# Side-chain replacements in a nanobody against a flagellin N-terminal domain-containing protein

The starting design was a nanobody modelled with all three CDR loops against a helical surface of its target, a flagellin N-terminal domain-containing protein. Every structure and effect on binding described here came from computation, with nothing measured experimentally.

Target sequence: MTIGGLTTGTALAYQGHMFNAIHALQNARQQLLAASNNKGGYRDRAIDLVNQAIAAVHEGIEVGADN

Starting nanobody: QVQLVESGGGLVQPGGSLRLSCVASGFTFSITTVHIMGWFRQAPGKEREGLSRIILGSANRTSYSDSVKGRFTISRDNAKNTVYLQMNSLKPEDTAVYYCARFVLDVTTLIPEDYWGQGTQVTVSS

A model of the two together, with the target as the first chain:
Amino acid sequence: MTIGGLTTGTALAYQGHMFNAIHALQNARQQLLAASNNKGGYRDRAIDLVNQAIAAVHEGIEVGADN
Amino acid sequence: QVQLVESGGGLVQPGGSLRLSCVASGFTFSITTVHIMGWFRQAPGKEREGLSRIILGSANRTSYSDSVKGRFTISRDNAKNTVYLQMNSLKPEDTAVYYCARFVLDVTTLIPEDYWGQGTQVTVSS
């Protein structure tokens, strides 16, 4: 049980920014998917890195929820 | 069919080291998913504890719980589809069944699928 509203408010703000970051990354991913696949593999590498960033942010949300 | 197989557990004296292996087979990568491998442990009467994770991809990002940071190291051999947990400076409180897990996260829905190994016993005792 969380004591005091400050800790709860901080956790909600943290997760709000983290979810906003995921949405921004998903938007960037959509733009990369729309780009030509003939960019010498740069597009695919960028998509891979964006996917990994989404996973990292998602992990951070789960750790925050456990605390 | 997907499979995770742990090995490398056993009996070791306090202060000793063990290296656990987790061999993955049957998993398929896609442009919409990210695979994360993790090591977990569960001692009798305790909740399962996450120890370390590695996000698979072009940059193998790792993280550790405070309870093992500095003593345990996760690493990956892409050629063998294997993830390792190097455990140093082992203590009796590290005695547990150790599990590897694979989380396949769909980056568009954020819904993971989790797969677990059978576990390997690690016993730290004099």

Numbering runs sequentially along each chain, without an antibody scheme. In CDR1, I31 rested on target I47 and hydrogen-bonded through backbone to target R29 and N51, while V34 covered target N51 and A55. CDR2 set I55 against target Q52, A55 and A56, flanked by polar links from S58 to target D48 and from R53 to target E59. Framework S63 also bonded to that glutamate. In CDR3, L105, V107 and L110 lay across a patch including target I22, I54 and H58, with backbone hydrogen bonds to target Q26.

## 1. V107->D

The first step put aspartate in place of CDR3's V107, which lay against target R29, N51 and I54 and made a backbone hydrogen bond to target Q26. The variant ranked lower than the start and could not be placed reliably on the target. Burying a carboxylate probably cost more than the nearby arginine could repay.

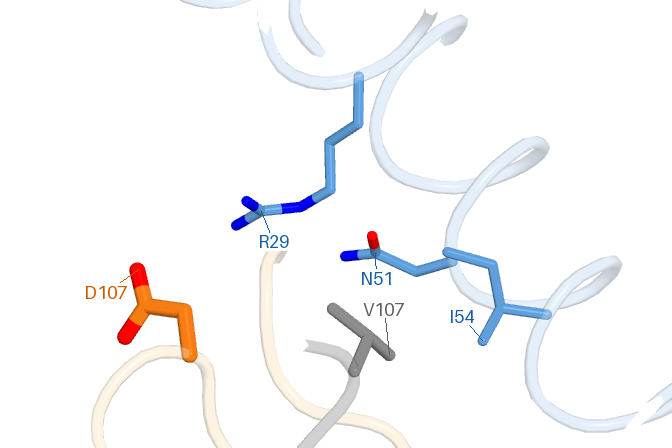
V107->D laid onto the earlier pose, with the old side chain gray, the new one orange, and target R29, N51 and I54 blue. Here and below, any dashes link polar atoms that lie close in one sampled model; the text goes by what most predictions agree on, which may be fewer bonds.

## 2. A59->R

A59 in CDR2, which only grazed target L49 and Q52, became arginine. The ranking hardly moved. Arginine merely brushed target Q52, so its extra length apparently found no partner.

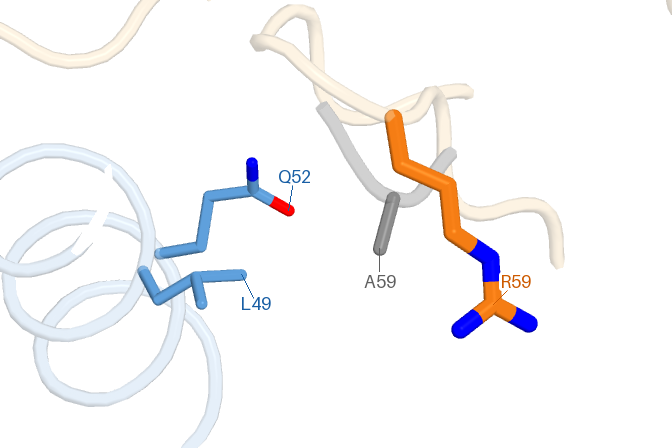
A59->R beside target L49 and Q52.

## 3. I55->Y

Tyrosine replaced binder I55, which spanned target Q52, A55 and A56. Predicted binding stayed about the same. The ring retained only the Q52 contact, and binder S63 lost its bond to target E59. The contacts do not explain why these losses were tolerated.

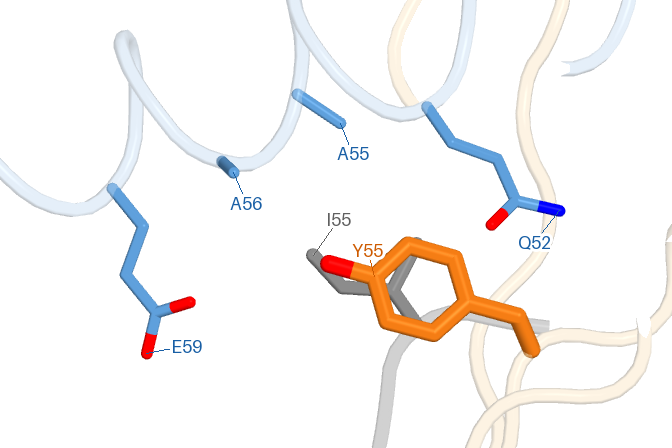
I55->Y with target Q52, A55, A56 and E59.

## 4. L110->Q

CDR3's L110, nestled against target I22 and H58, was changed to glutamine. This was expected to hurt binding badly, and no dependable binding arrangement emerged. Glutamine is similar in size but polar, which suggests that this patch needed a hydrophobic partner.

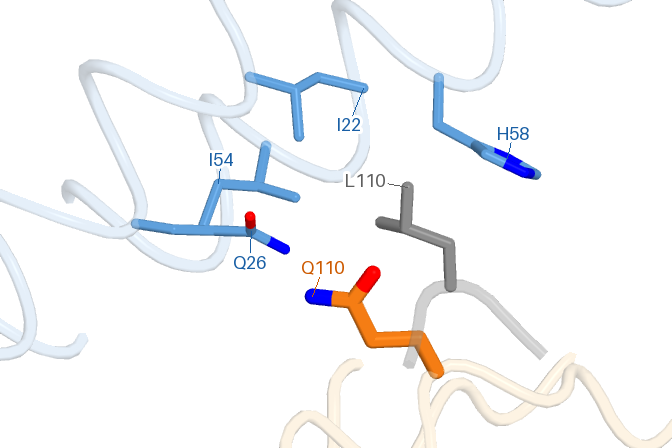
L110->Q laid onto the earlier pose, with target I22, Q26, I54 and H58.

## 5. V34->I

Binder V34, in contact with target N51 and A55, was enlarged to isoleucine. The result was expected to be a weaker binder, and its position on the target was uncertain. There may have been no room for even one more carbon so close to the helix.

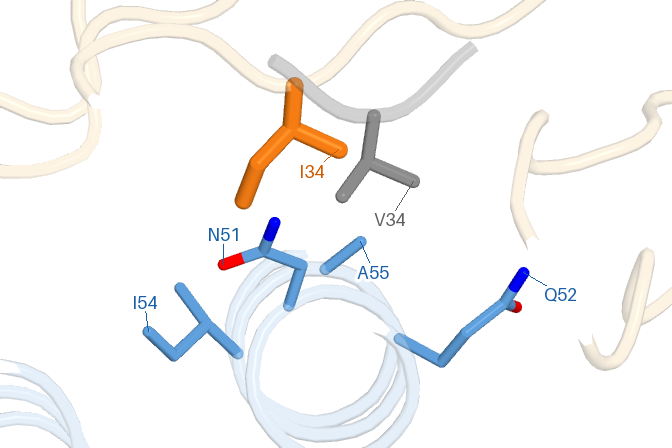
V34->I with target N51, Q52, I54 and A55.

## 6. T32->N

Asparagine replaced T32, a CDR1 residue in glancing contact with target R29. The variant ranked higher and became the best design so far. N32 hydrogen-bonded to that arginine, whose guanidinium is a natural donor for an amide oxygen. The new bond seems to have outweighed the loss of the one between binder S63 and target E59.

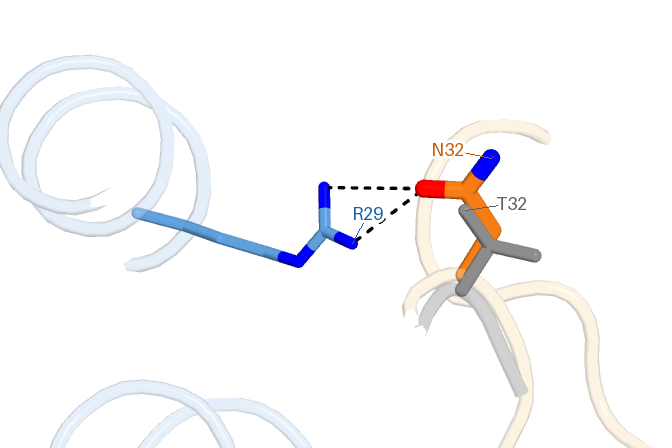
T32->N beside target R29.

## 7. N60->R

With N32 carried forward, CDR2's N60, which skimmed target Q52, became arginine. It ranked level with the best design so far. R60 held no lasting contact, and a new backbone hydrogen bond between binder A59 and target Q52 brought no evident benefit.

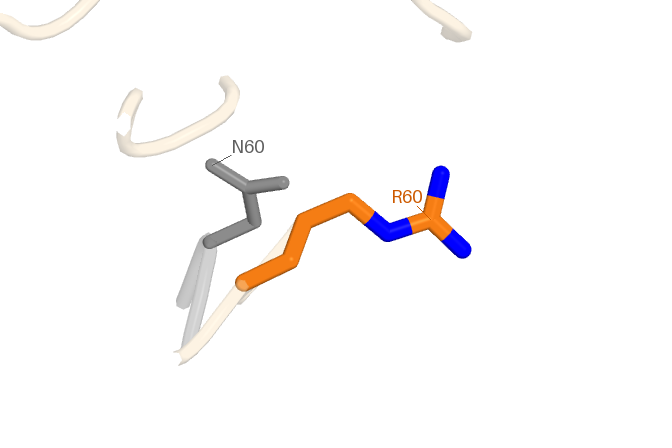
N60->R, with no target residue close enough to draw.

## 8. F103->R

F103 in CDR3 had no consistent contact with the target and was replaced by arginine. The replacement was expected to help binding and was kept. R103 formed a salt bridge with target E62, so a long, positive side chain probably recruited an acidic residue that phenylalanine had left unused.

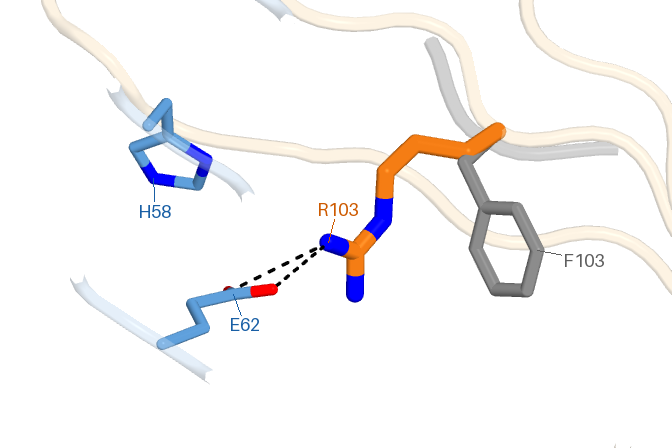
F103->R with target H58 and E62.

## 9. T33->K

Lysine took the place of CDR1's T33, at the fringe of target N51. No real difference in binding was predicted. K33 found no stable partner and presumably stayed in solvent.

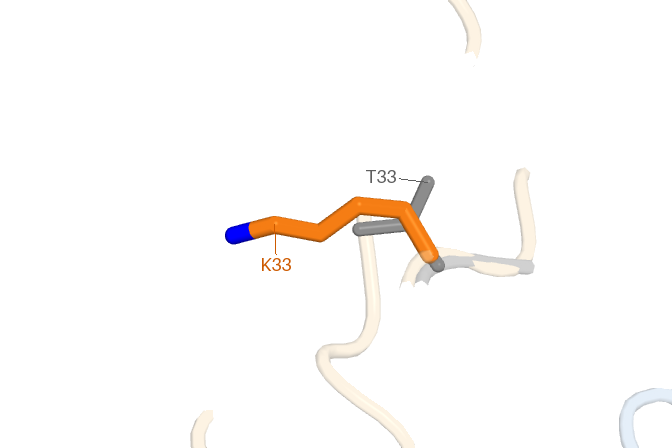
T33->K, with no target residue near enough to show.

## 10. R61->I

CDR2's R61, only lightly touching target Q52, became isoleucine. This variant ranked higher, and I61 joined N32 and R103 in the best design so far.

The isoleucine settled against target Q52. Binder I55 gained a backbone hydrogen bond to the same glutamine, and both I55 and binder I36 picked up packing with target A55, although binder L110 lost target H58. A compact hydrophobic side chain may have let CDR2 and its neighbours seat more closely on the helix.

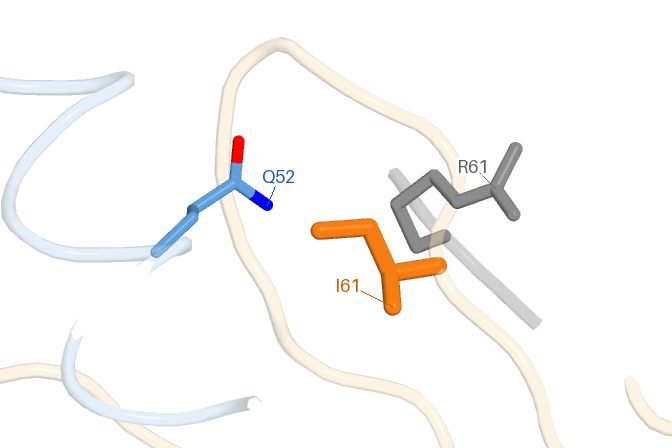
R61->I beside target Q52.

## 11. P112->T

Threonine was tried at CDR3's P112, which made no persistent target contact. The ranking was essentially unchanged. T112 just reached target H58, probably too peripherally to matter.

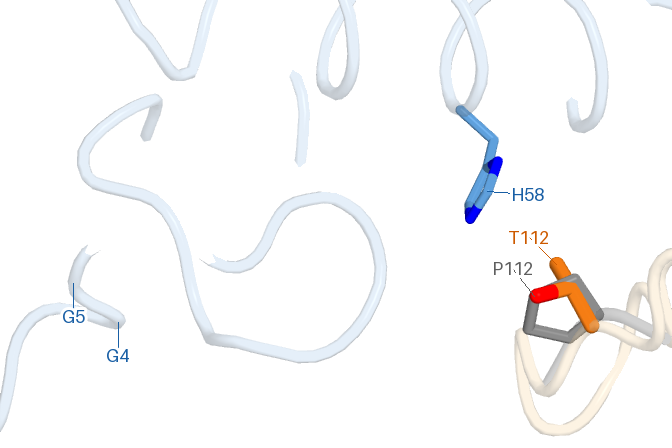
P112->T with target G4, G5 and H58.

## 12. L105->K

Binder L105, lying on target A55 and H58, was exchanged for lysine. This was expected neither to help nor to hurt. Lysine kept both contacts, hydrogen-bonded to target H58, and lay against target E59 in a salt bridge. Binder L110 regained target H58, while binder I36 lost target A55. The cost of stripping water from the charge may have cancelled the gains.

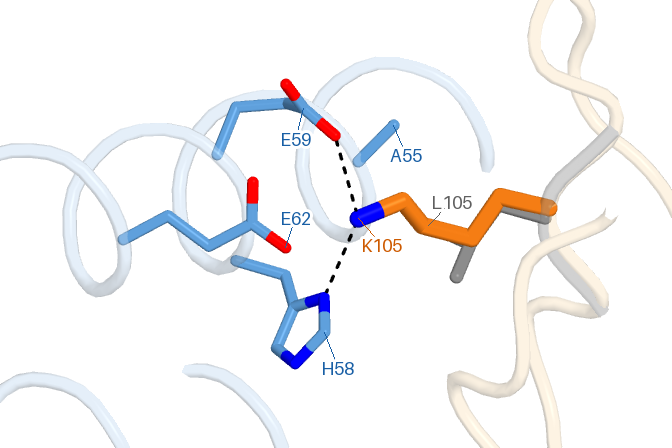
L105->K with target A55, H58, E59 and E62.

## 13. S58->Q

Glutamine replaced binder S58, which bonded to target D48 through its hydroxyl and made backbone hydrogen bonds with target D48 and Q52. The two designs ranked alike. Q58 kept the backbone bonds and traded the hydroxyl's bond for packing against target R45 and D48, apparently an even exchange.

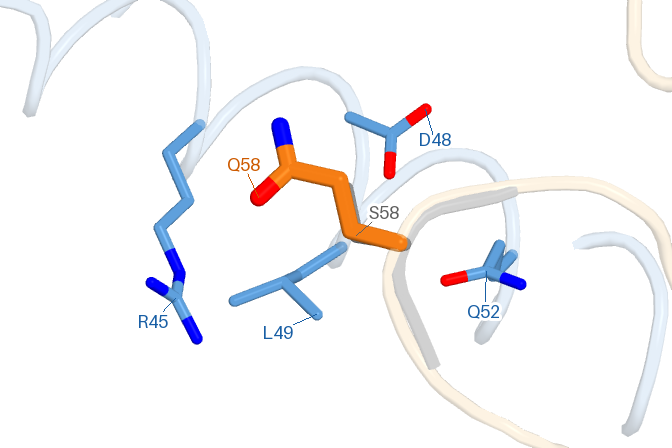
S58->Q with target R45, D48, L49 and Q52.

## 14. L56->Y

Binder L56, linked to target Q52 by a backbone hydrogen bond, became tyrosine. Expected binding was much as before. The bond persisted and the ring added no contact, consistent with a position that worked through its main chain.

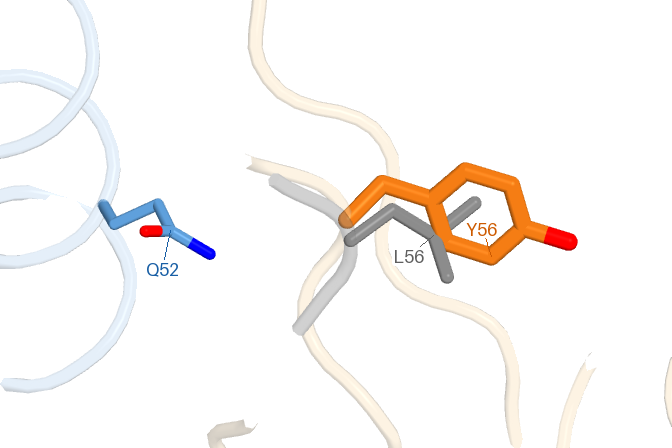
L56->Y beside target Q52.

## 15. R53->N

This step substituted asparagine for binder R53, a salt-bridge partner of target E59. The variant held about the same rank. The bridge disappeared, while N53 met target I3 and binder F40 met target M1. Either those contacts compensated or the bridge had contributed little.

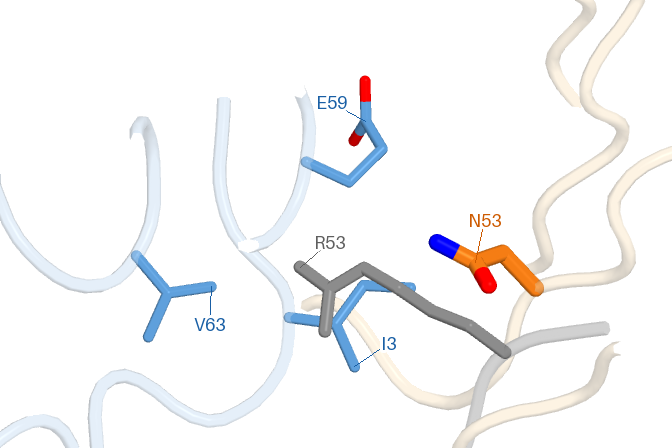
R53->N with target I3, E59 and V63.

## 16. V107->R

Binder V107, still seated among target R29, N51 and I54, was changed to arginine. A much weaker binder was predicted. The backbone bond to target Q26 survived, but R107 pressed against target R29, bringing two positive charges together. Binder I31 lost its packing with target L33 and I47 and its backbone bond to target N51, although binder L110 recovered target H58.

Repulsion and bulk probably both contributed. Since aspartate also ranked lower, the site appeared to favor a small hydrophobic residue over either charge.

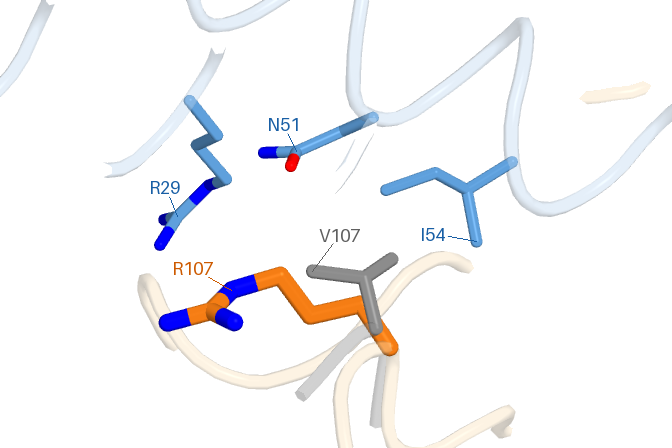
V107->R with target R29, N51 and I54.

## 17. T108->V

Binder T108, which shared a backbone hydrogen bond with target Q26, was replaced by the similarly shaped valine. This made little difference to the ranking. The bond remained, suggesting that the hydroxyl was dispensable.

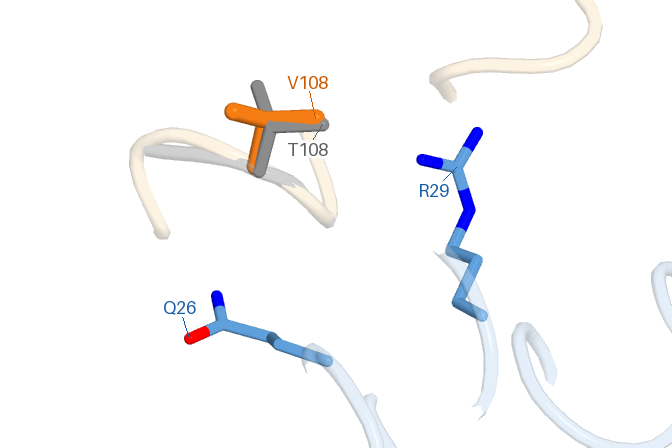
T108->V with target Q26 and R29.

## 18. I36->V

CDR1's I36, resting on target A55, was shortened to valine. The predicted effect on binding was negligible. V36 only brushed target A55 and E59, so the fuller contact had probably been a minor contributor.

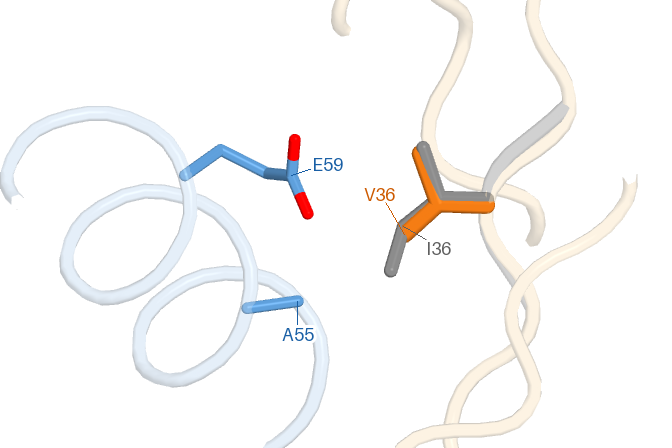
I36->V with target A55 and E59.

## 19. G57->R

Arginine replaced CDR2's G57, which made faint contact with target D48 and Q52. The variant ranked far lower. R57 lay against target D48 and formed a salt bridge with it, but binder S58 lost its backbone bond to target Q52. Glycine likely allowed a loop shape or close approach that was worth more than the added charge pair.

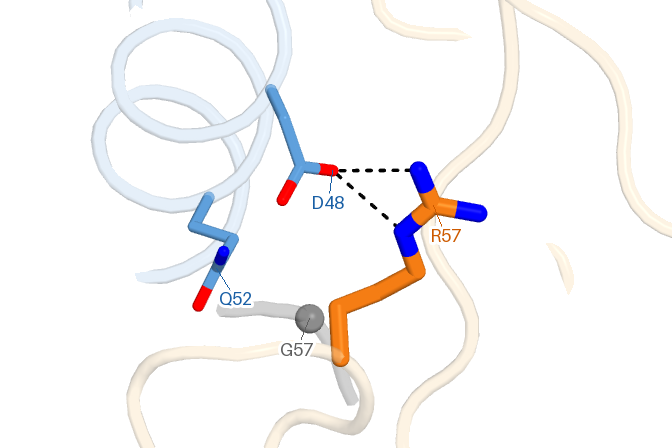
G57->R with target D48 and Q52.

## The best design and what this target wants

The best design overall came from step 10 and carried T32->N, F103->R and R61->I. It ranked far higher than the start, with a confidently predicted interface in which binder R103 bridged both E59 and E62 of the target.

Final nanobody: QVQLVESGGGLVQPGGSLRLSCVASGFTFSINTVHIMGWFRQAPGKEREGLSRIILGSANITSYSDSVKGRFTISRDNAKNTVYLQMNSLKPEDTAVYYCARRVLDVTTLIPEDYWGQGTQVTVSS

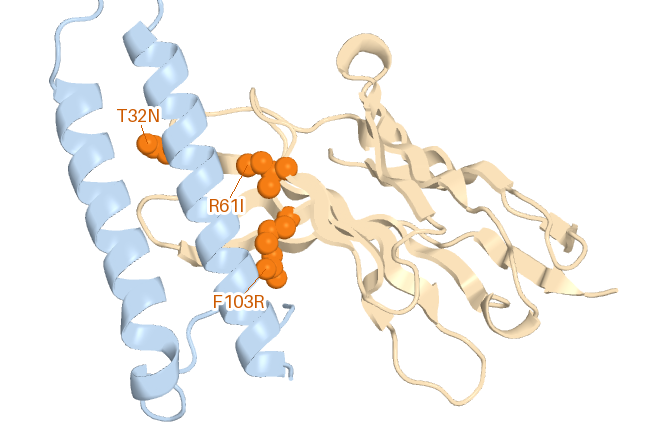
The final complex, with the target pale blue, the binder pale orange, and side chains that differ from the start as orange spheres.

The predictions favored closely fitted aliphatic side chains against the helices: valine at binder 34 over target N51 and A55, valine at 107 by target I54, leucine at 110 on target I22, and isoleucine at 61 against target Q52. Around these, they favored polar partners for the target's charges, with asparagine at binder 32 for target R29 and arginine at 103 for the glutamates.

Backbone hydrogen bonds tied binder I31 to target R29 and N51, CDR2 to target D48 and Q52, and CDR3 to target Q26. The predictions favored keeping glycine at binder 57, probably to preserve that network. Binder positions 33, 36, 53, 55, 56, 58, 59, 60, 105, 108 and 112 each tolerated the one replacement tried, without gain.

What the predictions disfavored was either charge at binder 107, a polar amide at 110, and extra bulk at 34 or 57. A new salt bridge was not enough by itself: it accompanied a higher rank at 103, no change at 105, and a large drop at 57.